# Reshaping a nanobody against RnpM

We start with a nanobody modelled against a largely helical surface of RnpM, the RNase P modulator from Adlercreutzia. Every structure and every effect on binding here comes from computation, not experiment.

Our target: MPIQTNKRQRTCISCGATREKGGLFRIVRPAEGPVAFDGSGRRSGRGAYVCSGACLAAARKTRKLERALRCKVTDEDYDRVLRELALAEASEQNEE

Our starting nanobody: EVQLVESGGGLVQAGGSLRLSCVASGITLSDYTLAWYRQPPGNERDWVATIVESLTIYADSVKGRFTVSRDNAKNTLYLQMNSLEPEDTATYYCWDDNRKIWGQGTLVTVSS

Computed backbone of the complex, before any changes:
């Protein structure tokens, strides 16, 4: 008996690409503390997804992250999340 | 057509300095996420540094010795490499994360 769970796809808030969750980077609005990059994908809270640091940078100009997370996102929040995402992205390039 | 062309590589003595350039054509580099990678002879490509808007981040092995910068007027990404060591010998590549393209590479050889 094949056991197959249909994994829910997620959409990049910036470019609209749709992929399984592991194919996108997650940004989370946690219950406490600032908006953060969610490297594990398992942090509780409302999430938003982007393909890359480039997509997050583009979404900053149109405030799409604020819309997706339903909260204010400061410039400091954006800079911190961009840094965290860039580090994760660089690690993935090395492992390919 | 979009192209990235690296230059500035060459032979340098240990302790020396080089500045690499990556010139873009067909796009502007401002607001783009760009990176430098390097591939030592016979090894896999290693990450060196990334620039996202004004934020720069570096691999631990080069932190304090290498500096990445962007000159929007010249549509050019730079990598300033100081205190070079033989372990820095590699072909250096420019990467545009927005368009997912590599440059052709420029060879840096550091002799002891």
């Amino acid at each position: 008996m094949p056991i197959q769970t249909n994994k829910r796809q997620r959409t990049c808030i910036s470019c609209g690409a749709t992929r399984e969750k592991g194919g996108l980077f997650r940004i989370v609005r946690p219950a406490e503390g600032p908006v953060a990059f969610d490297g594990s994908g398992r942090r509780s809270g409302r999430g938003a997804y982007v393909c890359s640091g480039a997509c997050l940078a583009a979404a900053r100009k149109t405030r799409k992250l604020e819309r997706a997370l339903r909260c204010k996102v400061t410039d400091e929040d954006y800079d911190r999340v961009l840094r965290e995402l860039a580090l994760a992205e660089a690690s993935e390039q090395n492992e390919e | 057509e979009v192209q990235l062309v690296e230059s500035g590589g060459g032979l340098v003595q240990a302790g020396g300095s080089l500045r690499l350039s990556c010139v873009a054509s067909g796009i502007t580099l401002s607001d783009y996420t760009l990176a430098w990678y390097r591939q030592p002879p016979g090894n896999e490509r290693d990450w060196v540094a990334t620039i996202v808007e004004s934020l720069t981040i570096y691999a631990d092995s080069v932190k304090g010795r290498f500096t990445v910068s962007r000159d929007n007027a010249k549509n050019t990404l730079y990598l300033q490499m100081n205190s070079l060591e033989p372990e820095d010998t590699a072909t250096y590549y420019c990467w545009d994360d927005n368009r997912k393209i590599w440059g052709q590479g420029t060879l840096v050889t550091v002799s002891s």

Numbering runs sequentially along each chain, without an antibody scheme. The nanobody's CDR2 lies against target L82, R83, A86 and L87, and its framework continues along that helix to A90, Q93 and N94. Binder D31, E53 and K100 form salt bridges with target K61, R60 and E89, respectively.

All substitutions are in the nanobody. Each variant is built from, and compared with, the best so far, our working design.

## CDR2 and the neighbouring loops

We begin with L55->M and I57->F. Both original residues rest on target R83, and I57 also reaches A86 and L87. Predicted affinity decreases sharply, so we keep the starting design. No reliable pose emerges, although crowding against the helix is one possibility.

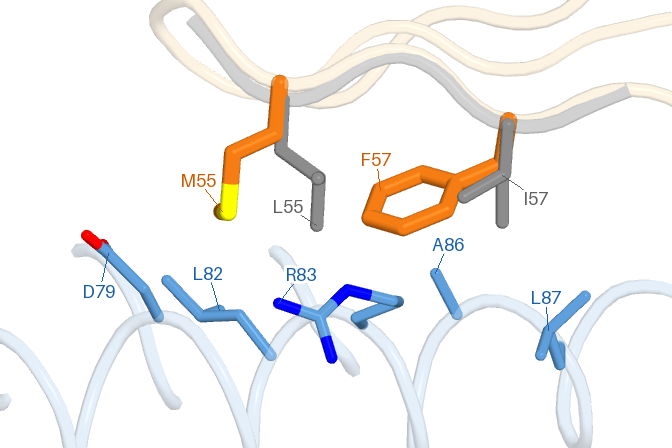
L55->M and I57->F overlaid on the earlier pose near target R83, A86 and L87, with old side chains gray, new ones orange and target residues blue. Throughout, dashed lines are the polar contacts of just the one model drawn; the discussion ignores those that don't recur across predictions.

Next come E53->Y, L55->Y and D97->A. E53 pairs with target R60 but lies near the like-charged D79, L55 touches target R83, and D97 sits close to target E89. The modelled interface deteriorates, and we discard the variant. Its placement is uncertain, but losing the salt bridge may outweigh any relief from repulsion.

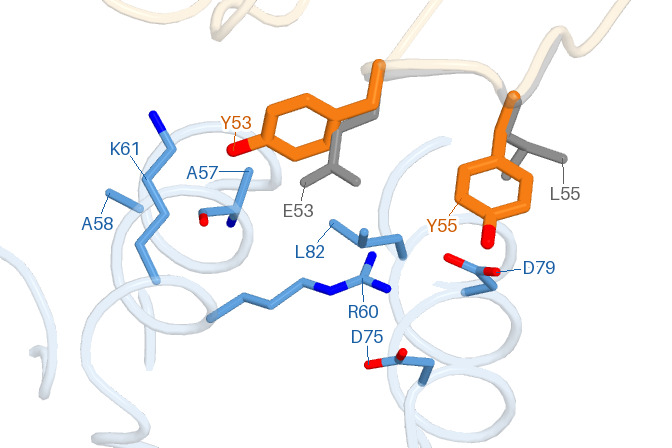
E53->Y and L55->Y on the earlier pose, near target R60, K61 and D79.

Now consider Y32->N, I57->L and D97->N. Y32 has no steady partner, I57 covers target R83, A86 and L87, and D97 faces the target's acidic E89. Predicted affinity increases, and this becomes our working design.

L57 keeps the same neighbours, N32 grazes target A54, and N97 hydrogen-bonds to E89. Elsewhere, binder Y37 gains a hydrogen bond to the target's A90 backbone, while the salt bridge to R60 disappears. Replacing an acid with a neutral amide plausibly relieves repulsion, but we cannot separate the substitutions' effects.

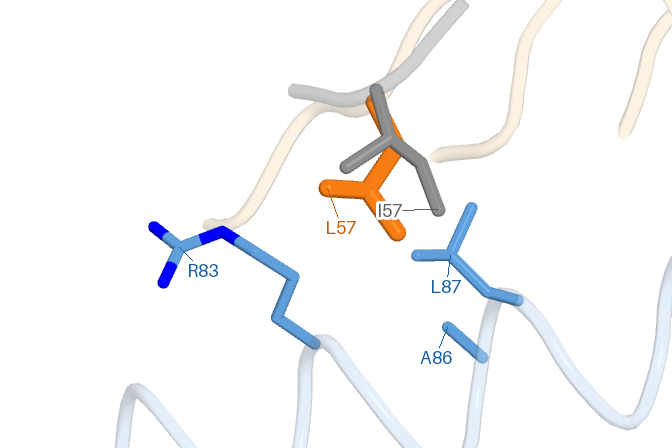
I57->L beside target R83, A86 and L87.

From there we try E53->D, D96->G and K100->H. E53 now touches target A57 and pairs with K61, while the other two lack steady contacts. The combination is predicted to boost binding, and we carry it forward.

D53 stays on A57 and hydrogen-bonds to target Y78. H100 brushes target Q93, and G96 has no steady partner. Binder W95 gains a hydrogen bond to Q93, and N97 switches from target E89 to S52. The shorter acid may fit better, or glycine may let CDR3 settle differently.

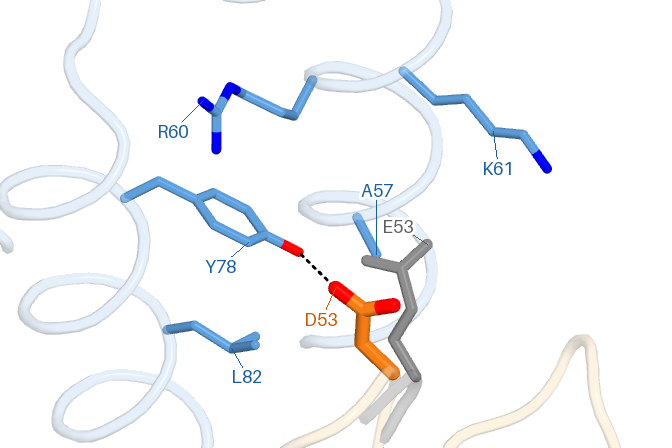
E53->D among target A57, K61 and Y78.

## Around target Y78 and L82

What happens with D53->T alone, replacing the aspartate that meets target A57 and Y78? The modelled interface deteriorates badly, with no dependable pose. Threonine can hydrogen-bond too, so aspartate's charge or geometry probably matters.

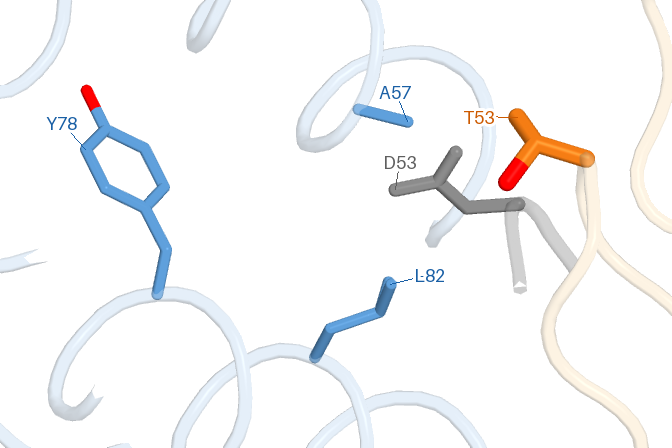
D53->T near target A57, Y78 and L82.

The next variant combines D53->P, L55->V and L57->F. The aspartate contacts target A57 and Y78, while the leucines span L82, R83, A86 and L87. We expect a much weaker binder. The model cannot place it reliably; proline may distort the loop while the other substitutions disturb packing.

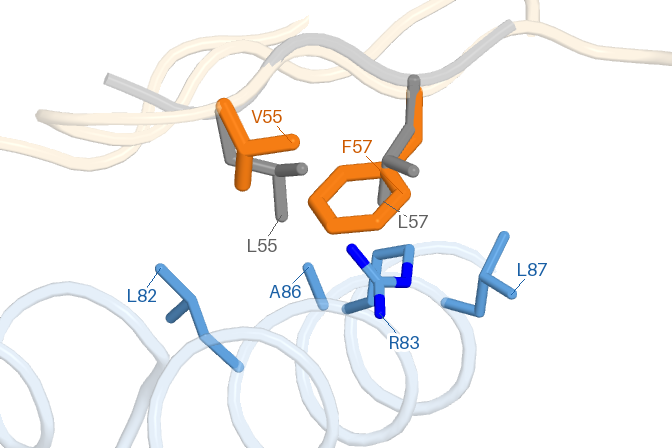
L55->V and L57->F on the earlier pose, against target L82, R83, A86 and L87.

D53->L puts a hydrocarbon of similar shape where aspartate meets target A57 and Y78. Predicted affinity decreases steeply, and the pose is unresolved. Together with the threonine result, this suggests that the carboxylate itself is valuable. D53 stays.

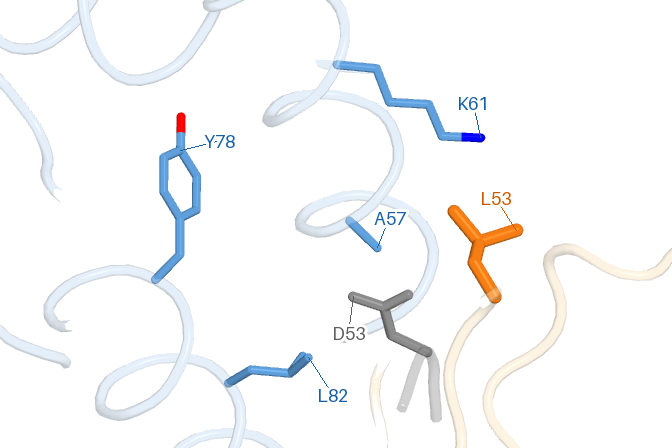
D53->L beside target A57, K61 and Y78.

Now take V52->L, L57->Y and H100->F. V52 sits against target G53 and L82, L57 covers R83, A86 and L87, and H100 skims Q93. This set is predicted to diminish binding greatly. We have no trustworthy new contacts, but larger CDR2 side chains may hold the surfaces apart.

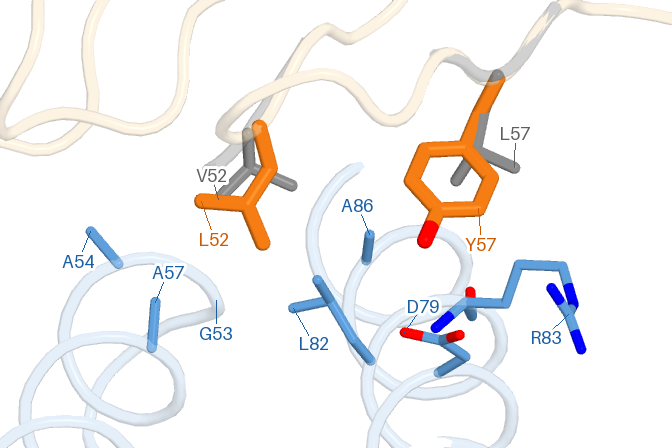
V52->L and L57->Y on the earlier pose, near target G53, L82, R83 and A86.

## Between target A54 and E89

We turn to T33->V, V52->K and L57->F. T33 hydrogen-bonds to the target's A54 backbone and leans on E89, while V52 and L57 supply the packing just described. The modelled interface deteriorates severely, leaving no clear pose. Valine lacks threonine's hydroxyl, lysine brings charge to a nonpolar spot, and phenylalanine adds bulk. Any of these could contribute.

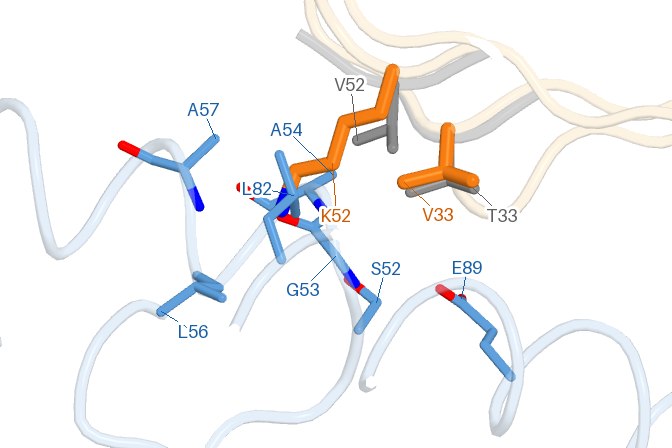
T33->V and V52->K on the earlier pose, near target G53, A54, L82 and E89.

With N32->K, T50->Y and N97->Q, we alter light contacts to target A54 and A90 and a hydrogen bond to target S52, respectively. This is expected to be a far weaker binder. Its placement is unsettled, though tyrosine may be too large for the space beside A90.

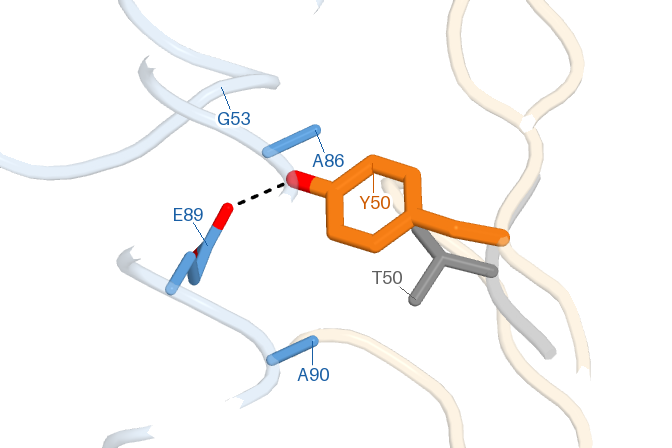
T50->Y beside target A86, E89 and A90.

Next are T33->I, D53->W and N97->Y, whose original residues hydrogen-bond to the target's A54 backbone, Y78 and S52. Predicted affinity decreases markedly, so the working design stands. Without a credible pose, we can only suspect that bulky replacements disrupt these polar contacts.

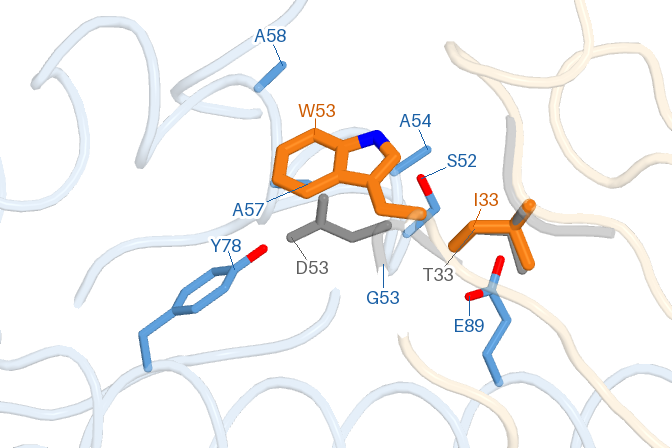
T33->I and D53->W on the earlier pose, near target A54, Y78 and E89.

## The CDR3 edge

R99->A and I101->K change residues with no persistent target contact. The modelled interface improves, and we keep both. Neither new residue engages the target steadily, so the contacts do not explain the gain.

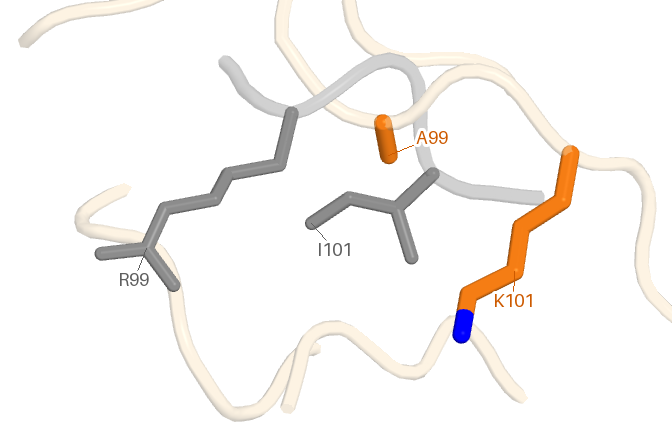
R99->A and I101->K, with no target residue close enough to draw.

## The helical face around target A86 and A54

T50->V exchanges a hydroxyl for a methyl group on a residue lightly touching target A86 and A90. It is predicted to boost binding and joins the working design. V50 touches the same alanines just as lightly, and binder W95 loses its hydrogen bond to target Q93. A likely explanation is that a nonpolar side chain of unchanged size better suits these alanines.

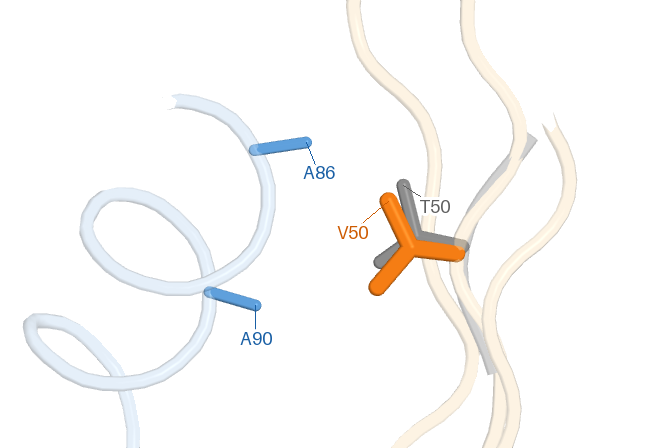
T50->V facing target A86 and A90.

Now we try T33->V, V52->I and L57->I. T33 currently hydrogen-bonds to target E89 and the backbone of G53 and A54. V52 contacts target G53, A54 and L82, and L57 still covers R83, A86 and L87. The modelled interface deteriorates greatly, and no pose is convincing. The missing hydroxyl or altered side-chain shapes could be responsible.

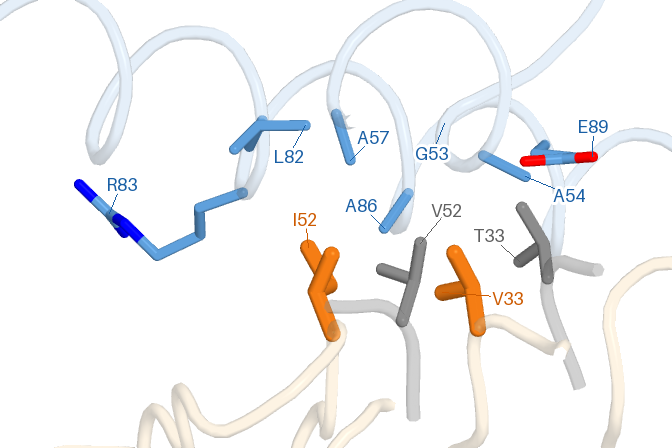
T33->V and V52->I among target G53, A54, L82 and E89.

Another variant carries V50->I, V52->L and L57->R. The original residues form a nonpolar patch over target G53, A54 and the helix from L82 to A90. Predicted affinity decreases drastically. The new arrangement is uncertain, but every replacement is larger, and arginine could also repel target R83.

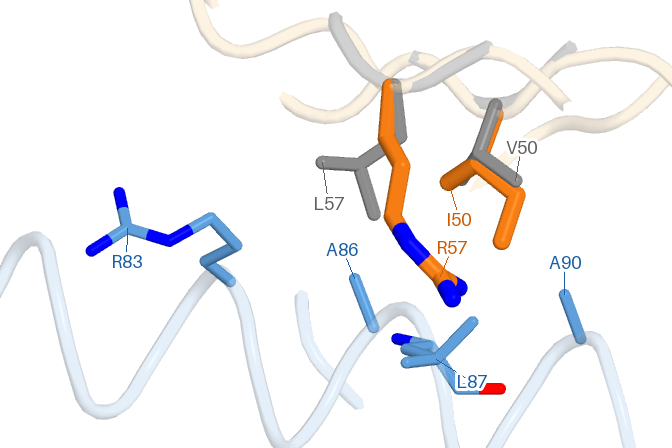
V50->I and L57->R on the earlier pose, along target R83, A86, L87 and A90.

Consider N32->Y, T33->L and D53->W. N32 grazes target A54, and T33 bonds to target G53, A54 and E89. D53 meets target A57 and Y78 and now also forms a salt bridge with K61. We expect a much weaker binder and retain the working design. No firm pose is available; lost polar contacts and added bulk are both plausible causes.

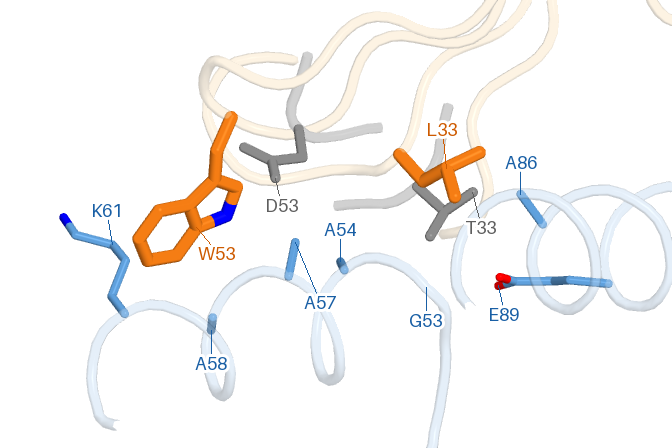
T33->L and D53->W near target G53, A54, K61 and E89.

## The whole interface

The best design carries Y32->N, T50->V, E53->D, I57->L, D96->G, D97->N, R99->A, K100->H and I101->K. Its interface is confidently modelled, and it is expected to be a far stronger binder than the start.

Its sequence: EVQLVESGGGLVQAGGSLRLSCVASGITLSDNTLAWYRQPPGNERDWVAVIVDSLTLYADSVKGRFTVSRDNAKNTLYLQMNSLEPEDTATYYCWGNNAHKWGQGTLVTVSS

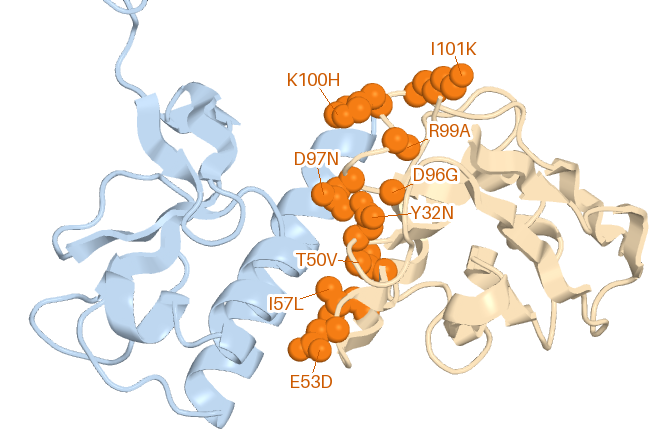
The final complex, with the target pale blue, the binder pale orange and side chains that differ from the start as orange spheres.

So what does this target want? The predictions favor short polar side chains at binder positions 33 and 53. Aspartate at 53, reaching target K61 and Y78, has the clearest support, from single substitutions. Threonine at 33 links the target's G53 and A54 backbone to E89, although it is only ever replaced alongside other residues.

Along the helix, the predictions favor modest aliphatic side chains: valine at binder positions 50 and 52, and leucine at 55 and 57. Of these, only V50 is tested alone. Binder Y37, W47, W95 and W102 add aromatic packing from target L87 to Q93, while framework residues 44 to 47 meet target Q93 to E95. None of these is varied. A neutral amide at binder position 97 may spare the interface repulsion from target E89.

The predictions argue against giving up the polar groups at 33 and 53, or loading this CDR2 surface with aromatic rings and long, positively charged side chains. They favor a close fit made with compact residues.